Mutating an antibody Fv against FlbT

The target is the flagellar biosynthesis repressor FlbT, from Pseudomonadota.

Target sequence: MGMGGGLKITLRAGERIFVNGGVLKVDRKVSIELMNDVIFLLEQHVMKPEETTTPLRQLYFMVQMMLMDPALHMKARTMAKESVANLLASVSDGRILQGLMEVSGLLDTDRPFEALKKVRMLLPLEASSAKTHEPSKEVA

Starting Fv, with each chain numbered sequentially: VH: QVQLVQSGAEVKKPGASVKVSCKASGYIFTFYAMNWVRQAPGQGLEWMGDIMPSSGVAQYDKKFQGRVTMTRDTSISTAYMELSRLRSDDTAVYYCAREDPGDDHSYTFDVWGQGTTVTVSS VL: DIQMTQSPSFLSASVGDRVTITCRASQGDSKALAWYQQKPEKAPKRLIYAASKLQSGVPSRFSGSGSGTEFTLTISSLQPEDFATYYCQQDFLEGITFGQGTKLEIK

Folding the sequences together gives this model.
């Protein structure tokens, strides 16, 4: 196995990266290259609890827990699968529905890194379609 | 839709400061670095710096080090750029631009604000 | 300091022409390059990222290529709406750098 064209990531001073369950923090701006396919999560993609303000953000957070906390992996997976089932029953946007079916399959085969990336790609679509589930409000 | 909406035009005197805001909507604000780029009349694009909204950590091009401060307020999804000790050659359009993190990590700007014109004159 | 040099700085061409704009970096340290189009009094728009990937919604007549220190933007058949200034951009450890721009005028 030779050195492949790796993914190059620039990290700012004090920034963290989660790699294969480890957390790295850099003390200066650096460029690192991931020389093979690895599981990673950039600090900017770690969702905080206060940001879980929508059903898809809540799903994101549950899948994130599978990656970041081994002790909670199975509980978080169970919660994430229930969340996907509930969303499949309630969401009308076809693009979100298709994405959620893929997420369900990835969770079933215990592939949380790929599931997390897929949920992240769905989040912009939720923002654009959220109004279809709210009652009309008219205020003077 | 992903939008970046900037504050209105500013007219300033030399020696003053200006603070431009950039309100983000349609995406998770903390997931994308926010960049500031300026363009003097008839000139090219000039990168000023960026901020990571998740941490509040900023980095600045050395040309602006000491005069620029980039901040954010995550509660209203808004980034700010403040440039102090203004000179006439700081007259420019100032843009905010979202850095696309992509799986390929291109570190390039997929969404731009409309621009804020700052005029510095006596 | 790392510099990005575009050539040509000005280009005049006819509708239907094949147009090539070159961007050269002073060092081969970057792994990615983007191309932007800017029309007068508008914000730039990303056309190409990662040197060769086409932004969604950008016509297929635009393409990018190159690696290391030399990159090209090609418009295979110039259209009237392609009148604009084009910029390349790379991310270096010292920060982000733009080329000086190429102003494309339609004859």
């Amino acid at each position: 196995m030779g050195m492949g064209g790796g993914l190059k990531i620039t990290l700012r001073a004090g920034e963290r990266i989660f790699v294969n369950g480890g957390v790295l923090k850099v003390d200066r701006k650096v460029s690192i290259e991931l020389m093979n396919d690895v599981i990673f999560l950039l600090e900017q993609h770690v969702m905080k609890p206060e940001e879980t303000t929508t059903p898809l953000r809540q799903l994101y957070f549950m899948v994130q827990m599978m990656l970041m906390d081994p002790a909670l992996h199975m509980k978080a997976r169970t919660m994430a699968k229930e969340s996907v089932a509930n969303l499949l029953a309630s969401v009308s946007d076809g693009r979100i529905l298709q994405g959620l079916m893929e997420v369900s399959g990835l969770l079933d085969t215990d592939r949380p890194f790929e599931a997390l990336k897929k949920v992240r790609m769905l989040l912009p679509l939720e923002a654009s379609s959220a109004k279809t589930h709210e009652p009309s409000k008219e205020v003077a | 839709q992903v939008q970046l909406v900037q504050s209105g035009a500013e007219v300033k005197k030399p020696g003053a400061s200006v603070k431009v805001s950039c309100k983000a909507s349609g995406y998770i604000f903390t997931f994308y670095a926010m960049n500031w780029v300026r363009q003097a009349p008839g000139q090219g694009l000039e990168w000023m710096g960026d901020i990571m909204p998740s941490s509040g950590v900023a980095q600045y091009d050395k040309k602006f080090q000491g005069r620029v401060t980039m901040t954010r307020d995550t509660s209203i999804s808004t980034a700010y750029m403040e440039l102090s000790r203004l000179r006439s050659d700081d007259t420019a359009v100032y843009y905010c631009a979202r850095e696309d993190p992509g799986d390929d990590h291109s570190y390039t700007f997929d969404v731009w604000g409309q621009g804020t014109t700052v005029t510095v004159s006596s | 300091d790392i510099q990005m040099t575009q050539s040509p700085s000005f280009l005049s061409a006819s509708v239907g022409d094949r147009v090539t704009i070159t961007c050269r970096a002073s060092q081969g340290d970057s792994k990615a390059l983007a191309w932007y189009q800017q029309k007068p009094e508008k914000a730039p728009k990303r056309l190409i990222y990662a040197a060769s990937k086409l932004q969604s919604g950008v016509p297929s007549r635009f393409s990018g290529s190159g690696s290391g220190t030399e990159f090209t933007l090609t418009i295979s058949s110039l259209q009237p709406e392609d009148f604009a200034t084009y910029y390349c951009q790379q991310d270096f450890l010292e920060g982000i750098t733009f080329g000086q721009g190429t102003k494309l005028e339609i004859k």

All structures and binding outcomes here are computed predictions rather than measurements.

The first trial combines heavy-chain Y32R with light-chain K31E/D91S, and it comes out behind the starting design in the prediction. Light-chain Lys31 originally hydrogen-bonds to the backbone of target Gly6, while heavy-chain Tyr32 and light-chain Asp91 only graze target Gln44 and Thr10, respectively. A glutamate side chain cannot donate that hydrogen bond, which may matter, but all three mutations alter charge and the variant cannot be placed reliably. The starting design remains the reference, the running best on which each trial builds.

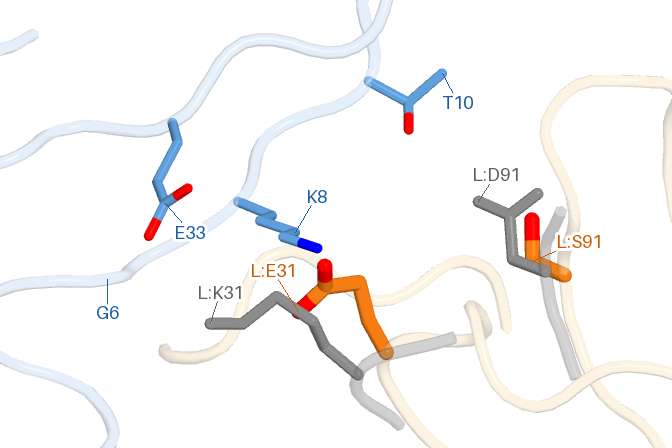
Light-chain K31E/D91S near target Gly6, Lys8 and Thr10, with old side chains in gray, new ones in orange and target residues in blue. In every panel, a dashed line is a polar contact in that particular model; only those that persist from model to model count as bonds in the text.

Heavy-chain F31I/S55H is predicted to be severely damaging. In the reference, Phe31 of CDR-H1 rests against target His45, Met47, Tyr60 and Arg120, and its backbone hydrogen-bonds to target Gln44. Heavy-chain Ser55 has no lasting contact. The variant has no trustworthy binding geometry, plausibly because a branched isoleucine cannot cover the surface that a flat ring does, although the new histidine may contribute. Neither mutation is kept.

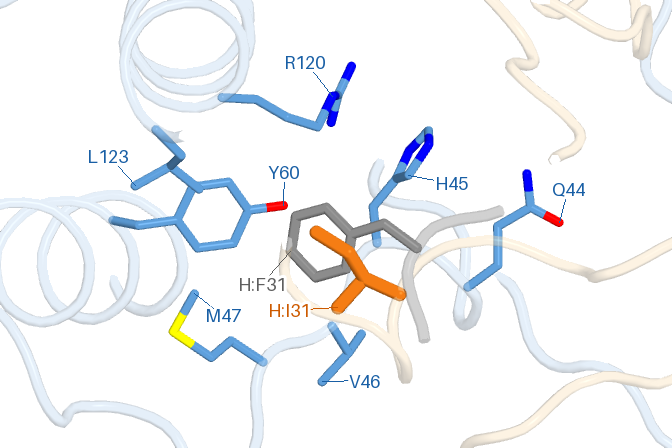
Heavy-chain F31I among target Gln44, His45, Met47, Tyr60 and Arg120.

With heavy-chain G26F/I28Y/E99Q, the design underperforms in silico and is set aside. The binder shifts on the target. In CDR-H1, Phe26 only skims the surface around target Pro124, while Tyr28 keeps the isoleucine's contacts with target Arg57 and Leu123 and adds Met47. In CDR-H3, neutral Gln99 gives up the salt bridge that Glu99 makes with target Arg12. The extra aromatic contact may be too little to repay that lost charge pair.

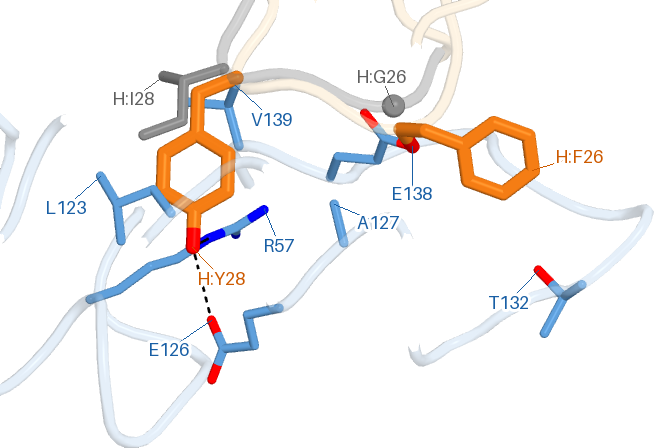
Heavy-chain G26F/I28Y with target Arg57, Leu123, Ala127 and Glu138.

Heavy-chain I28Q/T30Y comes out far behind in the prediction, so the reference stands. Before the change, heavy-chain Ile28 leans on target Arg57 and Leu123, and heavy-chain Thr30 hydrogen-bonds to target Glu51. Making one side chain polar and the other much bulkier could disturb how CDR-H1 sits, but the modelled complex is too uncertain to show it.

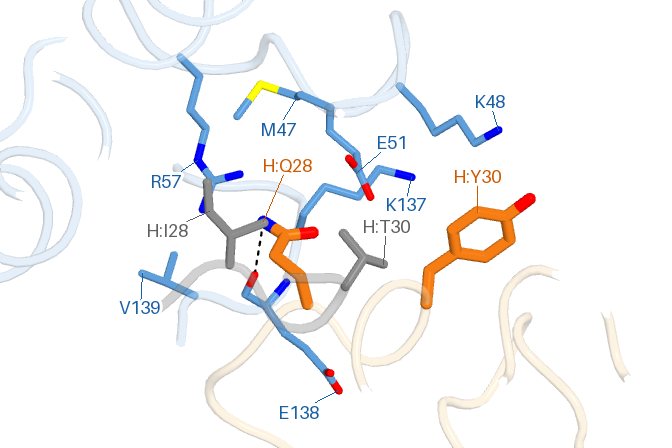
Heavy-chain I28Q/T30Y beside target Met47, Lys48, Glu51 and Arg57.

Heavy-chain I28T/S54K/H105R is predicted to be tolerated, finishing about level with the reference. The binder's smaller Thr28 loosens its contact with target Arg57 and Leu123. In CDR-H2, Lys54 trades a backbone hydrogen bond to target Lys48 for packing, a hydrogen bond to the backbone of target Val46 and a salt bridge with target Glu51. In CDR-H3, Arg105 still lies against target Leu7, Phe40 and Leu42 but loses Ile9. Gains and losses may cancel, and nothing is carried forward.

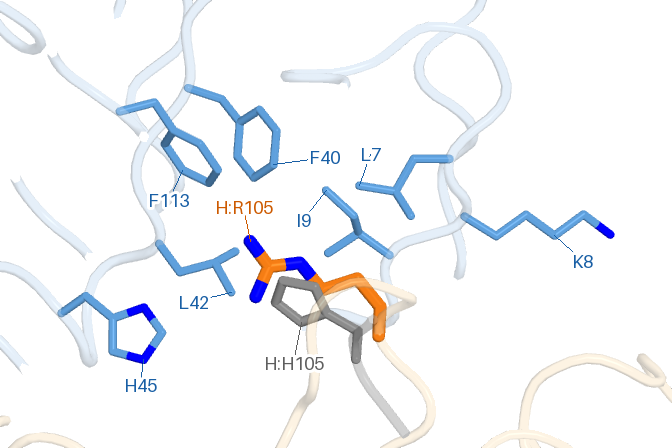
Heavy-chain H105R with target Leu7, Ile9, Phe40 and Leu42.

Pairing heavy-chain Y32H/D50P with light-chain L93I is predicted to be harmless, with no clear gain. Heavy-chain His32 has no stable contact, and Pro50 in CDR-H2 replaces a salt bridge to target Arg12 with simple packing. Light-chain Ile93 stays against target Lys29 and Val30 but loses the backbone hydrogen bond to Lys29. Heavy-chain Asp50 thus looks replaceable here, perhaps because heavy-chain Glu99 still pairs with the same arginine. The reference is unchanged.

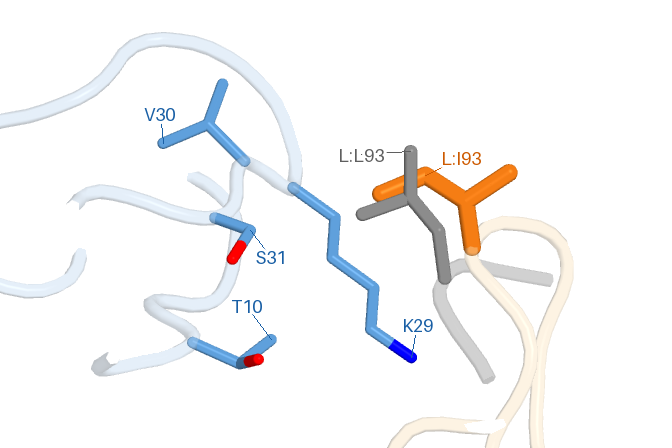
Light-chain L93I next to target Thr10, Lys29 and Val30.

Heavy-chain S54K/T108S performs about the same as the reference in silico and is not adopted. Heavy-chain Lys54 again hydrogen-bonds to the backbone of target Val46 in place of the old bond to target Lys48, this time lying along target Glu43 and Gln44 without a salt bridge. Heavy-chain position 108 engages nothing consistently as either residue. Lysine seems to fit, but neither trial containing it shows a net benefit.

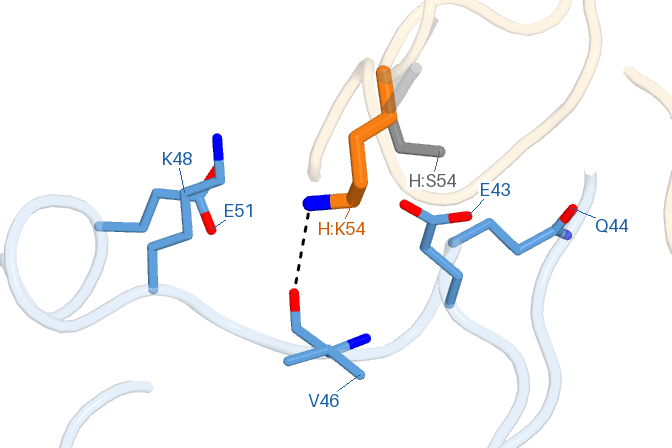
Heavy-chain S54K with target Glu43, Gln44, Val46, Lys48 and Glu51.

Heavy-chain I28T/P101D comes out ahead in the prediction. Where Pro101 of CDR-H3 only brushes target Gln44 and His45, Asp101 settles against His45. Heavy-chain Thr28 touches target Arg57 and Leu123 more lightly than isoleucine does. The binder also moves: heavy-chain Phe31 exchanges target Met47 for Leu123, and heavy-chain Thr30 loses its hydrogen bond to target Glu51. An acid may suit this spot near target Arg120, and removing proline may let the loop adjust, but neither mutation is tested alone. Both enter the new reference.

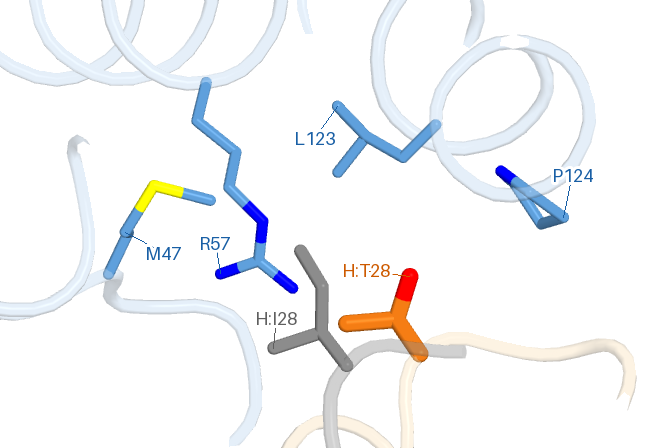
Heavy-chain I28T near target Met47, Arg57, Leu123 and Pro124.

Heavy-chain D104Y with light-chain L93D is predicted to be tolerated but no better, leaving the reference as it is. Heavy-chain Asp104 only grazes target Leu7 and Lys8, and the tyrosine merely grazes Leu7. Light-chain Asp93 gives up the leucine's packing against target Lys29 and Val30, retaining a faint touch on the lysine without a salt bridge. Both side chains appear peripheral, and a nearby opposite charge evidently does not guarantee a pairing.

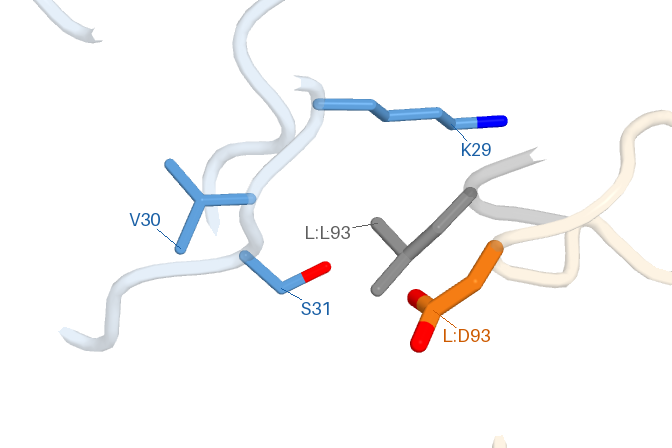
Light-chain L93D beside target Lys29, Val30 and Ser31.

Heavy-chain T30S/F31H/D104E underperforms badly in silico and is dropped. Heavy-chain His31 keeps target His45 and Arg120 and makes a backbone hydrogen bond to target Gln44, but it loses the phenylalanine's contacts with target Tyr60 and Leu123. Heavy-chain position 30 stays marginal, while heavy-chain Glu104 gains a salt bridge to target Lys117. Lost hydrophobic packing is the likeliest cause, in keeping with the F31I trial, though the mutations are not separated.

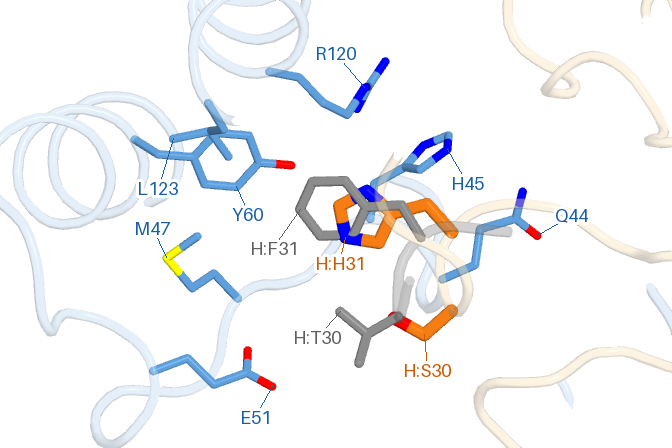
Heavy-chain T30S/F31H with target Gln44, His45, Tyr60, Arg120 and Leu123.

The combination of heavy-chain Y27R/D104I and light-chain F92L is predicted to be very harmful. In the reference, heavy-chain Tyr27 and Asp104 make only glancing contacts, and light-chain Phe92 hydrogen-bonds to target Lys29 through its backbone, as leucine could in principle also do. The variant has no dependable placement, and the old contacts do not explain so large a drop. It is discarded.

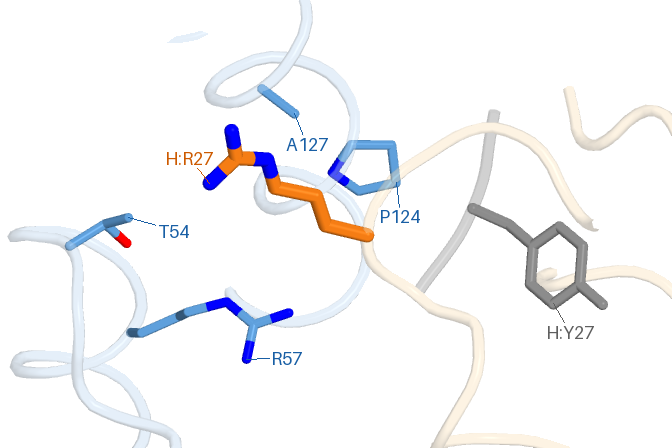
Heavy-chain Y27R laid onto the earlier design's pose, with target Thr54, Arg57, Pro124 and Ala127.

Heavy-chain Y32H/Y107F plus light-chain S30E outperforms the reference in silico. Tyr107 of CDR-H3 touches target Thr10 and hydrogen-bonds to its backbone. Phe107 lacks that hydroxyl but contacts target Thr10, Arg12 and Lys29, and heavy-chain Met52 and Gln59 also close in on Arg12. Heavy-chain position 32 remains out of steady contact, while light-chain Glu30 just reaches target Lys8. Better packing along the target's long basic side chains may explain the gain, though the credit belongs to the set. All three mutations are carried forward.

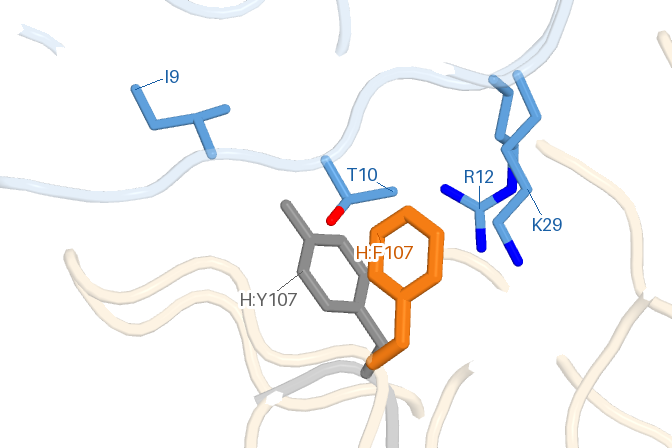
Heavy-chain Y107F among target Ile9, Thr10, Arg12 and Lys29.

Heavy-chain P53L/S106I with the light-chain reversion E30S is predicted to be advantageous and becomes the reference. Neither heavy-chain position holds a contact before or after, and light-chain Ser30 gives up the faint touch on target Lys8. Elsewhere, heavy-chain Asp50 packs against target Arg12, and heavy-chain Asp103 takes over a salt bridge to target Arg120 from heavy-chain Asp101. Heavy-chain framework Arg72 also approaches target Lys48, a potentially repulsive pairing. Direct contacts do not explain the gain, which may come from altered loop shape.

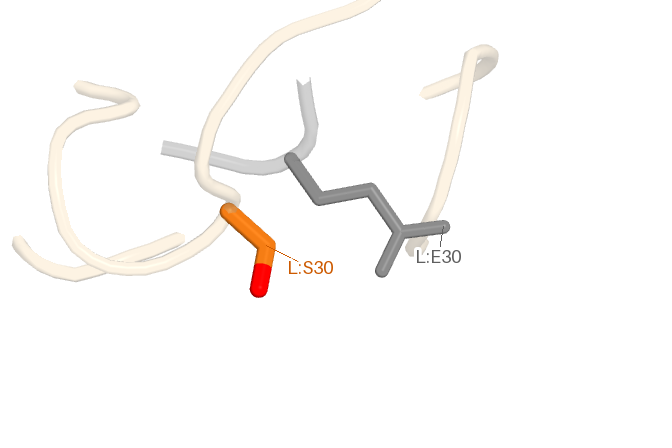
Light-chain E30S, with the old binder laid onto the new pose and no target residue close enough to draw.

Heavy-chain M52W/S54N/D101T falls far behind in the prediction and is not kept. In the reference, heavy-chain Met52 lies against target Arg12 and Glu15, while the backbones of heavy-chain Ser54 and Asp101 hydrogen-bond to target Lys48 and His45, respectively. A rigid tryptophan might crowd the arginine, or a branched threonine might reshape CDR-H3. Without a reliable model of this complex, both remain guesses.

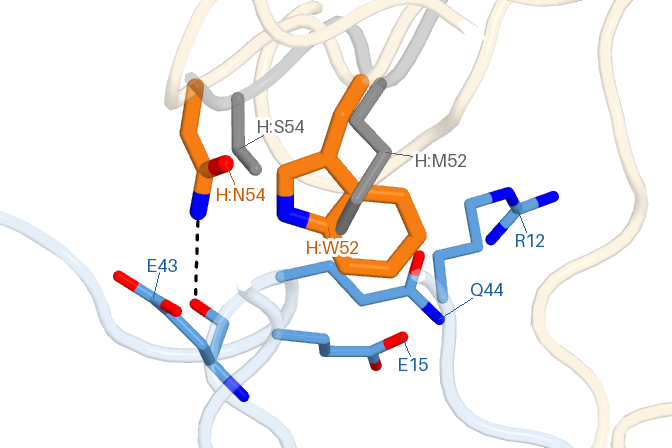
Heavy-chain M52W/S54N near target Arg12, Glu15, Glu43 and Gln44.

Heavy-chain Q59I/E99Y/D103A is predicted to be highly damaging, and the reference holds. Heavy-chain Gln59 rests on target Arg12, heavy-chain Glu99 forms a salt bridge with that arginine, and heavy-chain Asp103 pairs with target Lys117 and Arg120 while touching Met1. The variant finds no convincing position on FlbT. Removing acids that face these basic residues is a plausible cause, consistent with the earlier setback involving E99Q.

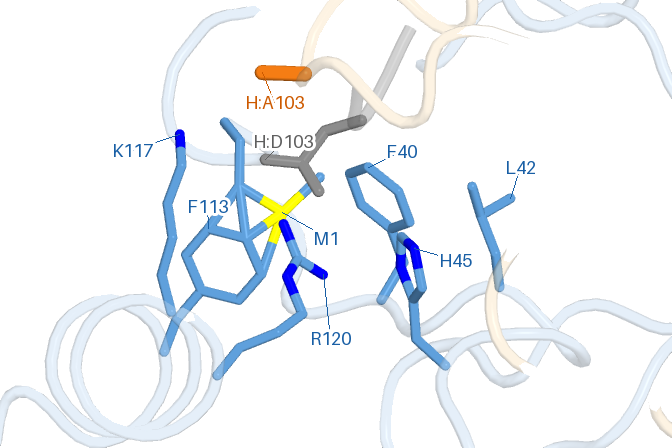
Heavy-chain D103A laid onto the earlier design's pose, with target Met1, Phe113, Lys117 and Arg120.

The best design overall carries heavy-chain I28T/Y32H/P53L/P101D/S106I/Y107F and the original light chain. It comes out far ahead of the start in the prediction, with moderate confidence in the modelled interface.

Final sequence: VH: QVQLVQSGAEVKKPGASVKVSCKASGYTFTFHAMNWVRQAPGQGLEWMGDIMLSSGVAQYDKKFQGRVTMTRDTSISTAYMELSRLRSDDTAVYYCAREDDGDDHIFTFDVWGQGTTVTVSS VL: DIQMTQSPSFLSASVGDRVTITCRASQGDSKALAWYQQKPEKAPKRLIYAASKLQSGVPSRFSGSGSGTEFTLTISSLQPEDFATYYCQQDFLEGITFGQGTKLEIK

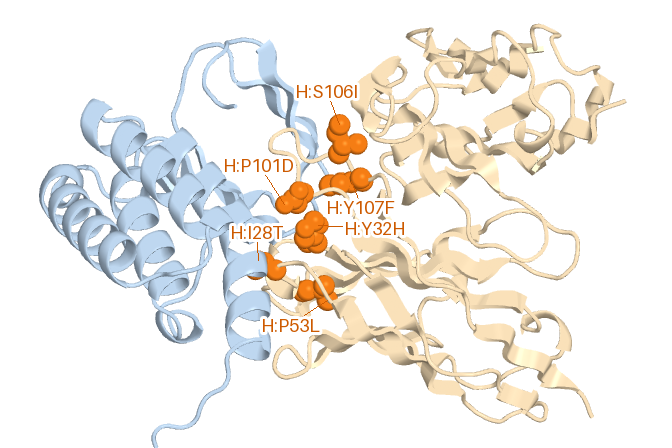
The whole final complex, with the target in pale blue, the binder in pale orange and side chains that differ from the start as orange spheres.

Against FlbT, the predictions favor aromatic packing combined with acids facing basic residues. Heavy-chain position 31 prefers phenylalanine against target His45, Tyr60, Arg120 and Leu123. Target Arg12 is best served by an acid at heavy-chain 99, surrounded by heavy-chain Met52, Gln59, Phe107 and the more replaceable Asp50. An acid at heavy-chain 103 suits target Lys117 and Arg120, and heavy-chain His105 covers target Ile9, Leu11 and Leu42 while hydrogen-bonding to Glu15. Backbone hydrogen bonds from heavy-chain Ser54 and Asp101 add support, and light-chain Asp91, Phe92 and Leu93 gather around target Lys29.

The predictions disfavor combinations that replace heavy-chain Phe31, remove the acids at heavy-chain 99 and 103, or put bulky rings at heavy-chain 30 or 52. Because every trial changes several residues, each of these preferences is an inference. Together they favor preserving the aromatic patch and the existing charge pairs at heavy-chain 99 and 103 over adding salt bridges at the edges.